User: The target is the sigma subunit of RNA polymerase from Fusibacter, the part that helps the enzyme find promoters; the chain here may be only one domain of it. The binder is a minibinder of 74 residues.
Target sequence: MGYDKKKGTTEAIITELSDAKSDQGARNAMIQRYMPFIVKCVSDFTGRYVSIGDSDELSVGLMAFNEAIDRYDIQKGLFLPYAKLVITSRLKTQMAKQNTDASPMEIQDLDHLQSDDILNKFQQENVLEDEIAVWKDELLKFRITFKDLLEKTPKHKDSRERTIKIAKQVSAHKPIVSVMFDKYRLPIQRIHVELKASVKVLEKNRMFITSVIIIFVKELGAIKRWIMRDGHK
Starting binder: MSREELKRLEERLRERFFAEAEEEFEEILEEAIESGDLDYEELEEILIELKDEAEEDVGSLGKFFALMMGFDDD

A model of the two together, with the target as the first chain:
């Protein structure tokens, strides 16, 4: 089943909640649909990413979300902010009990020695994702969305390789880069004068060239390896 | 990179971008609470729009990487 972009409105969420209050199948479906939200709430509270693999904190978050379904009414405002409050409250209660009772930390300390390898694997898997997040933020400063990037990327491979080569040349020229990232625009005339690139090529491919310069300047190596394997044609 | 690796990346990006959209929404909600400008219908529309924008970003980025990798119907 392909992913469908359809998201609920306030009325759709209230209907989903009403069904979930009275039907266990609908409740389970709602919990599964909002699992990323629950994981985010728990991860925000613990200060680390919690995986779908079971943890005590995720179990508390799931039970709290379930409780939020039962207790929600329209007087409490929006459901997701309310659910976050319930999840946070139950996590705080669990943390207080762990700090005063016999500690499961001794078991976690042993698992901690092995968790460094797990953490390294998560970080390796997330390196590309982290770079994409940085890239997205930088692109937005230049007023470029991923939709703009898709639309303005040269369709022909030779054209893409030529413009990537220009972007690489620009990225190595510190005075141009300094001006570009001070004003968040591609300084076309200066690139033309100092690097002898065609004004027409720069204007036509402004968004794509800018996006590639960001990859080089911000040293986004995972993105670079993914899209530029031959690199310099 | 394979088509399967790209689909896996899209799934992971979707989770991350949705989480970022919800974090941005939480900041908007906190500001609305502090200012007393609580319009729950407007706030829900903002959340839906933020999630829709996140999904559009994933789709556009996925197509961009497919183009760069040569996965199109050339």
């Amino acid at each position: 089943m392909g992913y469908d972009k359809k998201k609920g409105t306030t009325e759709a969420i209230i209907t989903e909640l009403s069904d979930a209050k009275s039907d266990q199948g609908a409740r389970n479906a709602m919990i599964q649909r909002y699992m990323p939200f629950i994981v985010k709430c728990v991860s925000d509270f613990t200060g680390r990413y919690v995986s779908i693999g079971d943890s005590d904190e995720l179990s508390v978050g799931l039970m709290a979300f379930n409780e939020a379904i039962d207790r929600y009414d329209i007087q409490k405002g929006l459901f997701l902010p309310y659910a976050k409050l319930v999840i946070t409250s139950r996590l705080k209660t669990q943390m207080a009990k762990q700090n005063t009772d016999a500690s499961p930390m001794e078991i976690q300390d042993l698992d901690h020695l092995q968790s460094d390898d797990i953490l390294n694997k998560f970080q390796q898997e997330n390196v590309l994702e982290d770079e994409i997040a940085v890239w997205k933020d930088e692109l937005l400063k230049f007023r470029i969305t991923f939709k703009d990037l898709l639309e303005k990327t040269p369709k022909h491979k030779d054209s893409r390789e030529r413009t990537i080569k220009i972007a690489k040349q620009v990225s190595a020229h510190k005075p141009i880069v300094s001006v570009m990232f001070d004003k968040y625009r591609l300084p076309i005339q200066r690139i033309h004068v100092e690097l002898k690139a065609s004004v027409k090529v720069l204007e036509k491919n402004r968004m794509f060239i800018t996006s590639v310069i960001i990859i080089f300047v911000k040293e986004l190596g995972a993105i670079k390896r993914w899209i530029m394997r031959d690199g310099h044609k | 990179m394979s088509r399967e690796e790209l689909k896996r990346l899209e799934e992971r990006l979707r989770e991350r971008f949705f989480a970022e959209a919800e974090e941005e929404f939480e900041e908007i909600l906190e500001e609305a609470i502090e200012s007393g400008d609580l319009d729950y219908e407007e706030l829900e529309e903002i959340l839906i729009e933020l999630k829709d924008e996140a999904e559009e970003d994933v789709g556009s980025l996925g197509k961009f990487f497919a183009l760069m990798m040569g996965f199109d119907d050339d």
What does the site look like, and how does this binder sit on it?

Expert: The site is mostly helical. Its nonpolar surface includes the target's Ile132, Trp135, Phe146, Leu149, Phe208 and Trp226, with charged residues such as Glu125, Glu129, Asp130 and Lys136 around it. The binder lays two helices there. Leu6, Leu9, Leu13 and Phe17 face the target from helix 1, and Leu61, Phe64, Phe65 and Met68 from helix 2, while binder Arg12, Arg16, Glu56 and Asp57 form salt bridges. Structures and binding effects alike are computed, not measured, and may be wrong.

User: Start with the mutant R14Y/E23W/F64L. What do the old residues touch, and what follows?

Expert: Arg14 and Glu23, on helix 1, have no steady contact. Phe64, near the end of helix 2, touches the target's Trp135, Leu149, Thr153 and Phe208. Predicted affinity is about unchanged, so the parent stays. The pose shifts: Leu64 keeps Leu149 and Thr153 and adds Leu150, Trp23 reaches Pro36, Phe37 and Lys40, and Tyr14 touches nothing steadily. Leucine is still nonpolar, which may be why position 64 tolerates it, though three swaps together can hide opposing effects.

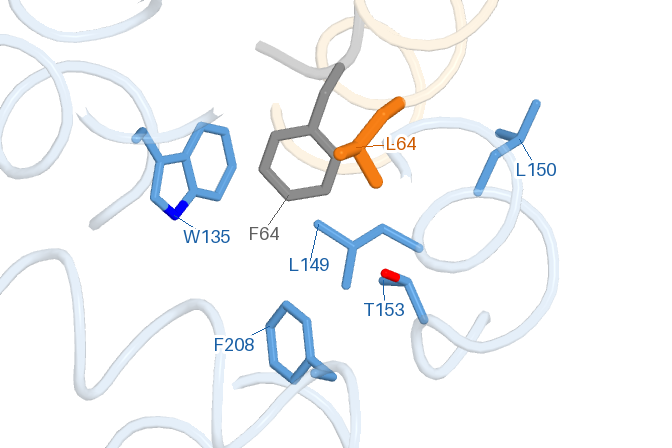
F64L beside the target's Trp135, Leu149, Leu150, Thr153 and Phe208, with the old side chain in gray, the new one in orange and target residues in blue. Here and below, any dashes link polar atoms that lie close in one sampled model; only those that persist from model to model count as bonds in the text.

User: Next, R16K/L29K/D52Y on that same parent?

Expert: Arg16, mid-helix 1, has a salt bridge with target Asp130. Leu29, farther along that helix, rests on Pro81, and Asp52 on helix 2 has no steady contact. This mutant ranks level with the parent, which is kept. Lys16 now lies against Glu129, while Lys29 and Tyr52 find no steady partner. Lysine keeps the positive charge near an acidic patch, a plausible reason that position 16 accepts it.

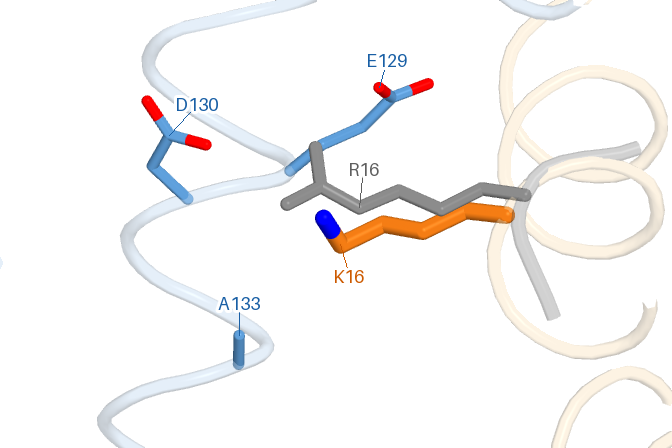
R16K near the target's Glu129, Asp130 and Ala133, with the old binder laid onto the new pose.

User: And R16M/D52N/F64G?

Expert: The same three positions have come up already: Arg16 pairs with Asp130, Asp52 is free of the target, and Phe64 fills the patch around Trp135 and Phe208. The swaps together are predicted to destabilize the complex badly, and the parent stays. The model no longer settles on a dependable bound arrangement, so there are no new contacts to read. Glycine has no side chain to cover that nonpolar patch, and methionine has no charge for Asp130; either could contribute, and the trial can't separate them.

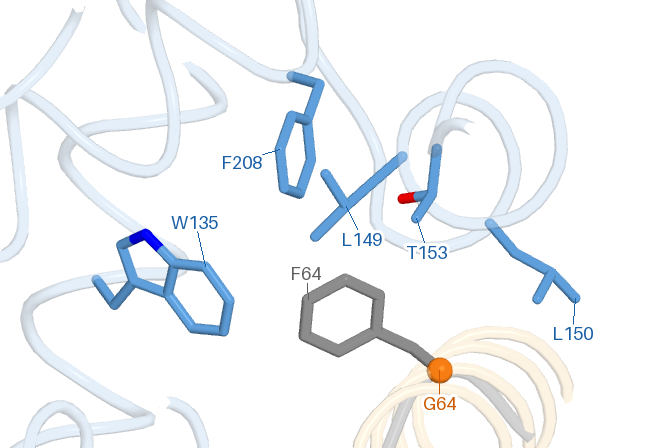
F64G laid onto the earlier design's pose, with the target's Trp135, Leu149, Leu150, Thr153 and Phe208.

User: What about a single swap, L13R?

Expert: Leu13 sits on helix 1 against target Ile132. The mutant ranks worse than the parent, so it is dropped. Arg13 still touches Ile132 and gains a salt bridge with Glu129, but the pose shifts. Probably the new charge pair doesn't repay putting a charged side chain where a nonpolar one met isoleucine.

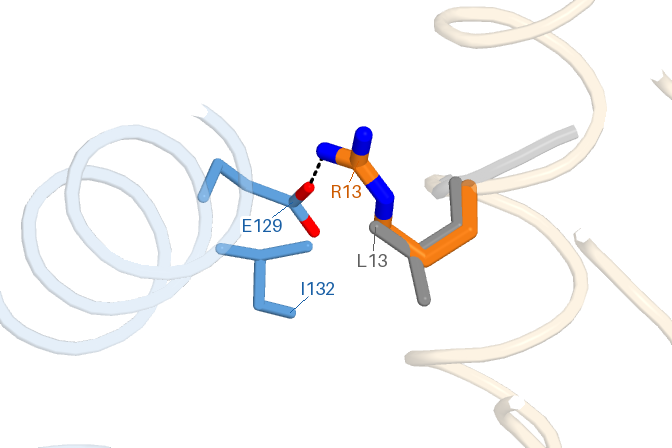
L13R near the target's Glu129 and Ile132, with the old binder laid onto the new pose.

User: Now L9R/R12Y/M68I?

Expert: On helix 1, Leu9 touches target Leu128, Ile132 and Trp226, and Arg12 forms salt bridges with Glu125 and Glu129 plus a hydrogen bond to Asn126. Met68, on helix 2, covers Arg160, Phe208 and Ile227. There is a large predicted loss, and the parent is unchanged. No trustworthy pose emerges for the mutant. A charge replaces a nonpolar contact at 9 while charge pairing is given up at 12, so both are suspects, but none of the three can be blamed alone.

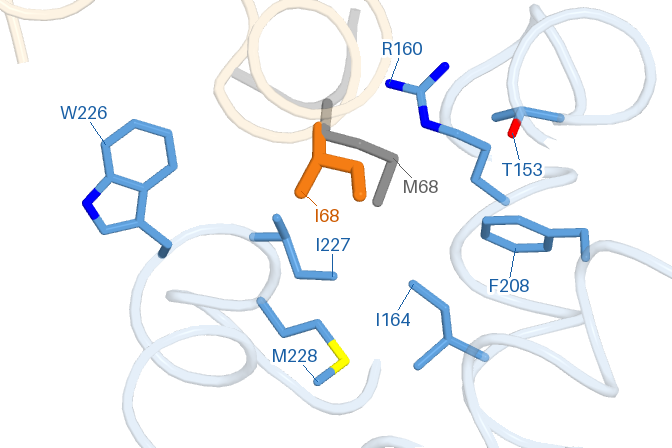
M68I laid onto the earlier design's pose, with the target's Thr153, Arg160, Ile164, Phe208, Trp226, Ile227 and Met228.

User: How does F25W/E26K/F64N compare?

Expert: Phe25 and Glu26, on helix 1, make no steady contact in the parent; Phe64 has its nonpolar patch. Predicted affinity is much lower, and the parent stands. Again the modelled placement is too uncertain to list contacts. Asparagine is polar and smaller than phenylalanine, a likely poor match for that patch, though the other two swaps may matter too.

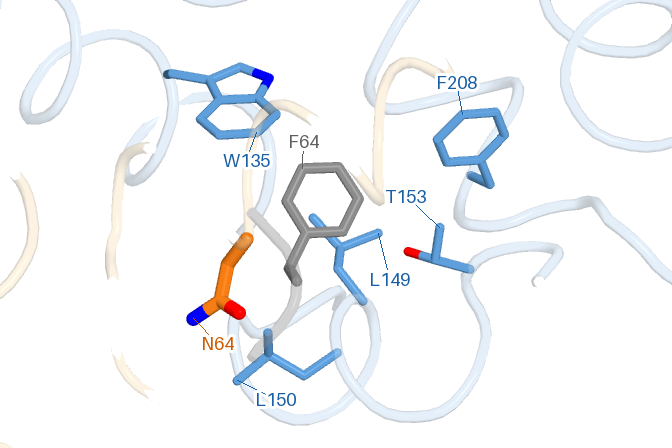
F64N with the target's Trp135, Leu149, Leu150, Thr153 and Phe208.

User: And E22D/D57L/K63Y?

Expert: Glu22, on helix 1, has no steady contact. On helix 2, Asp57 pairs with target Lys136 and touches Phe146, and Lys63 lies on Leu150. The mutant ranks far worse, so the parent remains. Yet Asp22 gains a hydrogen bond to Ser89 and a salt bridge with Arg90, Tyr63 stays on Leu150, and Leu57 still touches Lys136 and Phe146. The pose shifts, and binder Phe17 loses Phe146. Leucine cannot pair with Lys136, which may be part of the cost, but the contacts don't fully explain so large a drop.

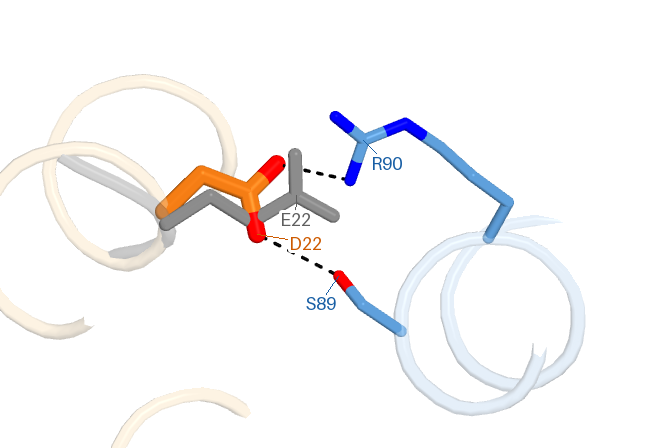
E22D near the target's Ser89 and Arg90, with the old binder laid onto the new pose.

User: What does M1P do at the very start of the chain?

Expert: Met1 sits in a loop and touches target Trp226. The swap is predicted to stabilize the complex, and M1P becomes the new parent. Pro1 touches the same tryptophan, the pose shifts, and binder Glu5 now reaches Trp226 too. That extra contact may help, but the list of contacts gives no firm reason for the gain.

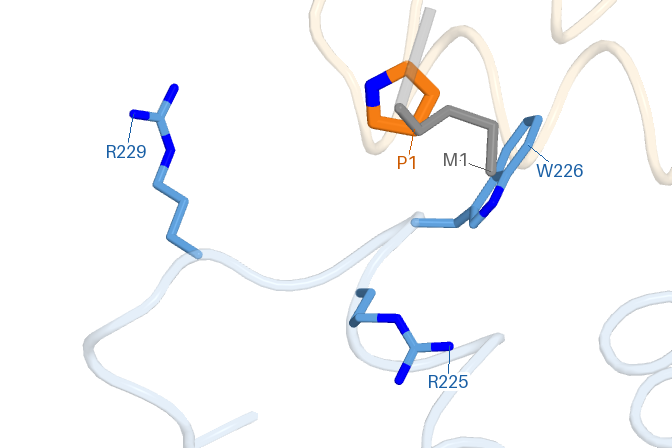
M1P with the target's Arg225, Trp226 and Arg229.

User: On that new parent, F18Y/I33Q/M69Q?

Expert: Phe18 and Ile33, both on helix 1, have no steady contact, while Met69, near the end of helix 2, lies on Trp226. The mutant ranks better, so all three swaps carry forward. Tyr18 now touches target Thr93 and Ala96. Gln33 hydrogen-bonds to the backbone of Gln75 and touches Lys76. Gln69 keeps Trp226, its side chain hydrogen-bonds to the backbone of Arg225 and Trp226, and its own backbone bonds to Arg229. New polar contacts at 33 and 69 plausibly help, but the gain belongs to the set.

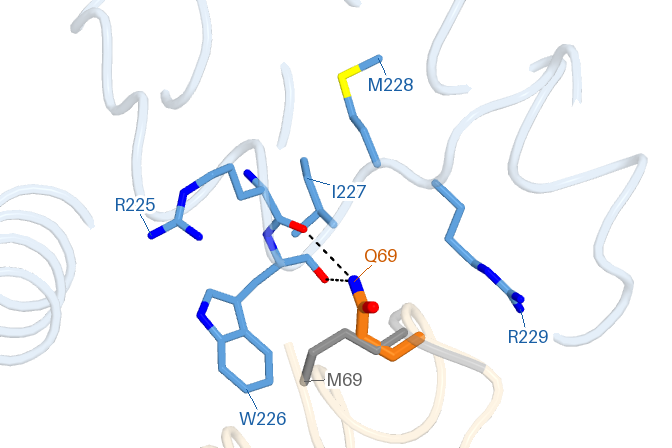
M69Q near the target's Arg225, Trp226, Ile227, Met228 and Arg229, with the old binder laid onto the new pose.

User: Then F65G on this parent?

Expert: Phe65, on helix 2, touches target Ile132, Trp135, Ile223 and Trp226. Removing its ring gives a large predicted loss; the parent holds. Gly65 only grazes Trp226, and binder Glu5 loses that tryptophan as well. Arg16 gains a salt bridge with Glu129, evidently not enough to compensate. The likely reason is the lost nonpolar bulk.

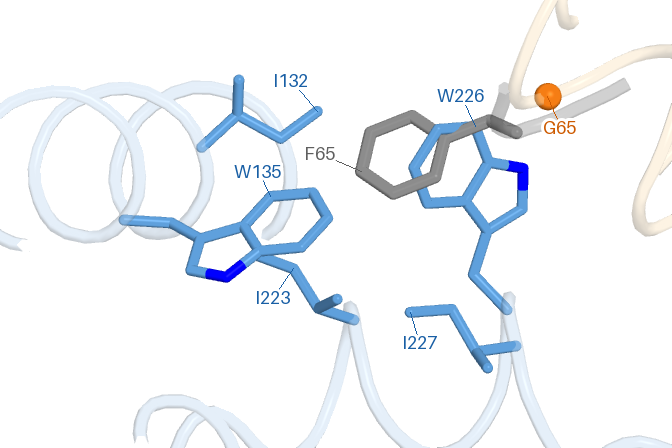
F65G with the target's Ile132, Trp135, Ile223, Trp226 and Ile227.

User: E11A?

Expert: Glu11, on helix 1, touches only Ala102 of the target. The swap makes essentially no difference to predicted affinity, and the parent is kept. Ala11 has no steady contact, while binder Arg16 picks up Glu129. The glutamate's single contact probably contributes little.

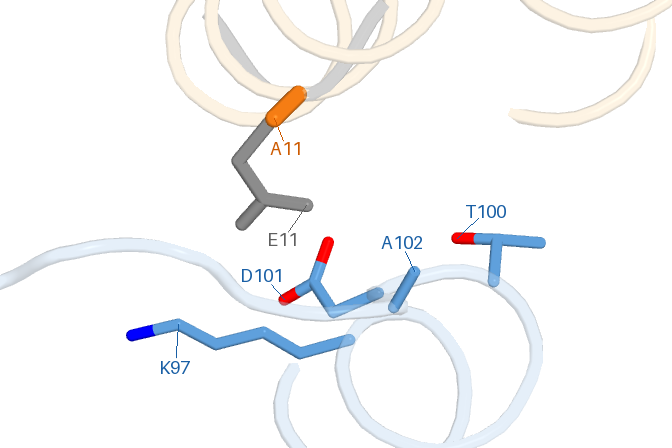
E11A near the target's Lys97, Thr100, Asp101 and Ala102.

User: L61S?

Expert: Leu61, on helix 2, touches target Ile132, Trp135 and Phe146. The mutant ranks worse than the parent, which stays. Ser61 keeps only Phe146, and Gln69 loses its hydrogen bond to the backbone of Arg225. Serine is small and polar, so it likely covers this nonpolar surface poorly.

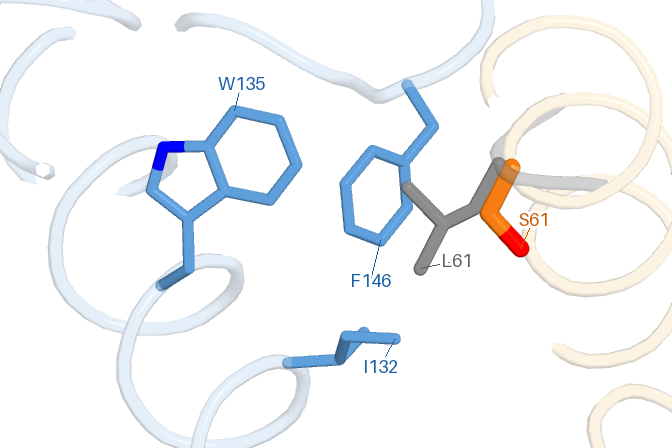
L61S with the target's Ile132, Trp135 and Phe146.

User: Back to position 69, with Q69E?

Expert: Gln69 has its hydrogen bonds around Arg225, Trp226 and Arg229, as well as its contact with Trp226. The swap brings a predicted loss, so glutamine remains in the parent. Glu69 forms a salt bridge with target Arg229 but gives up the contact with Trp226 and those hydrogen bonds. One new charge pair probably doesn't make up for them.

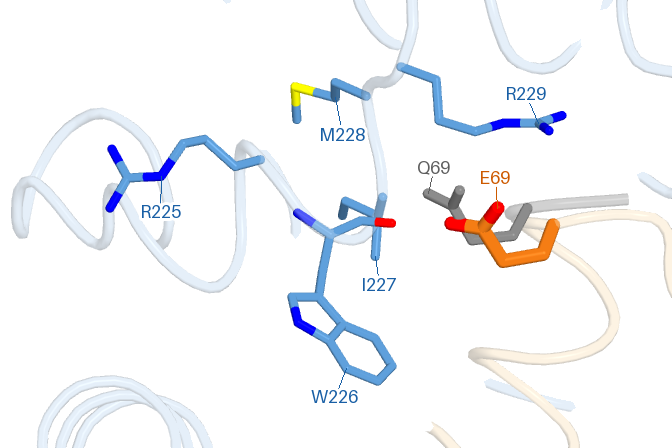
Q69E with the target's Arg225, Trp226, Ile227, Met228 and Arg229.

User: L61M keeps position 61 nonpolar. How does it do?

Expert: The leucine it replaces touches Ile132, Trp135 and Phe146. Predicted affinity is lower, and the parent is unchanged. Met61 holds Ile132 and Phe146 but not Trp135. Elsewhere, binder Arg12 loses its salt bridge with Glu125, while Arg16 gains one with Glu129. Being nonpolar seems not to be enough here; the side chain's shape may matter too.

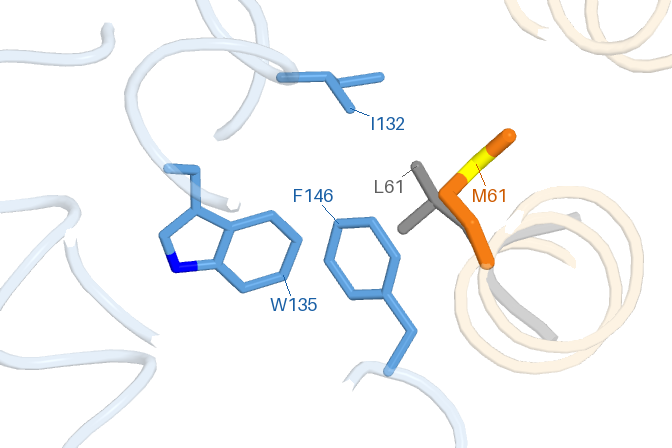
L61M with the target's Ile132, Trp135 and Phe146.

User: And E27K/Y40F/L61I?

Expert: Glu27, on helix 1, has no steady contact. Tyr40, on helix 2, hydrogen-bonds to the backbone of target Lys76 and Leu78 and touches Pro81 and Leu85. Leu61 has its three contacts. Together the swaps are predicted to destabilize the complex, and the parent stays. The pose shifts: Phe40 merely brushes Phe37, Ile61 keeps Trp135 and Phe146 but loses Ile132, and Lys27 touches nothing steadily. Phenylalanine lacks tyrosine's hydroxyl, so losing those hydrogen bonds may contribute, though the shares can't be split.

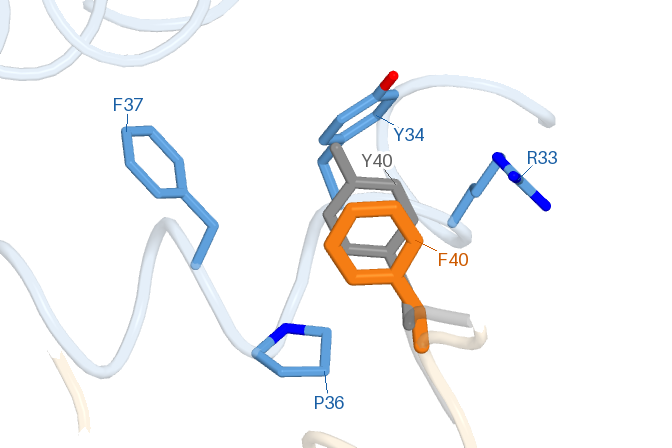
Y40F near the target's Arg33, Tyr34, Pro36 and Phe37, with the old binder laid onto the new pose.

User: What about D57I alone?

Expert: Asp57 pairs with target Lys136 and touches Phe146. The mutant ranks worse, and aspartate stays in the parent. Ile57 touches both residues but cannot form the salt bridge, and binder Phe17 loses Phe146. The missing negative charge is the likeliest reason.

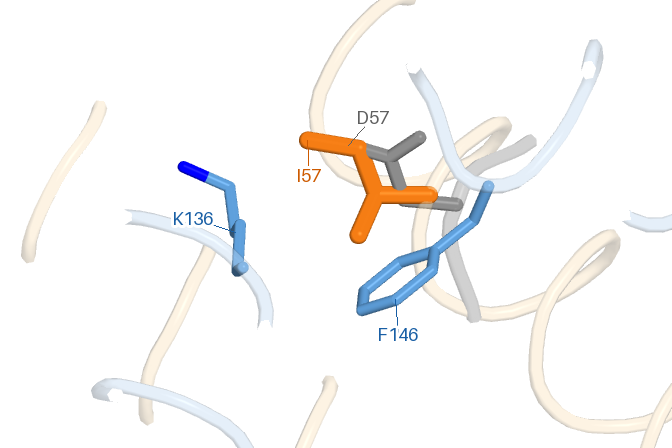
D57I with the target's Lys136 and Phe146.

User: So which design comes out on top, and what does this target want from a binder?

Expert: The best is the parent carrying M1P/F18Y/I33Q/M69Q, predicted to rank far better than the start.
Final binder: PSREELKRLEERLRERFYAEAEEEFEEILEEAQESGDLDYEELEEILIELKDEAEEDVGSLGKFFALMQGFDDD

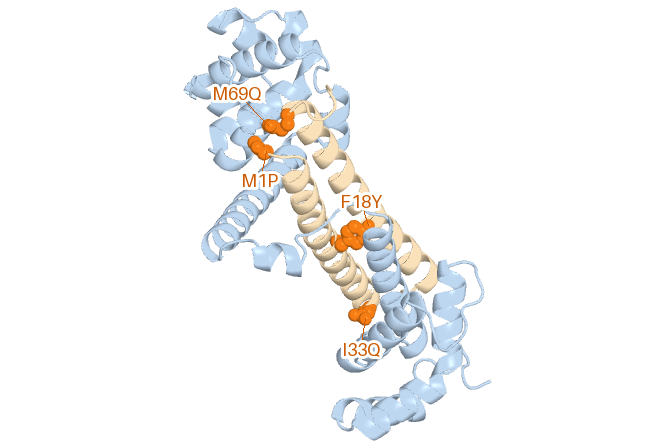
The whole final complex, target in pale blue and binder in pale orange, with the side chains that differ from the start as orange spheres.

The predictions favor a nonpolar core. Position 65 needs large nonpolar bulk, since glycine alone costs a great deal. Position 61 favors leucine: serine and methionine each rank worse alone, and isoleucine does so in company. Position 64 seems to want a sizeable nonpolar side chain; leucine passes within a set, while the sets with glycine or asparagine fall far. Position 13 should stay nonpolar, and probably 9 too, though arginine there was tried only with other swaps.

Around that core, match charge. Keep an acid at 57 for target Lys136, and a positive side chain at 16, and probably 12, near the target's acidic residues. Glutamine at 69 is favored over glutamate, and tyrosine at 40 looks worth keeping, with less certainty. Proline at 1 is favored without a clear reason, while position 11 looks free to vary.

Avoid cavities or charges in the nonpolar core, and don't assume that a new salt bridge pays for lost contacts: in L13R and Q69E, it is not predicted to.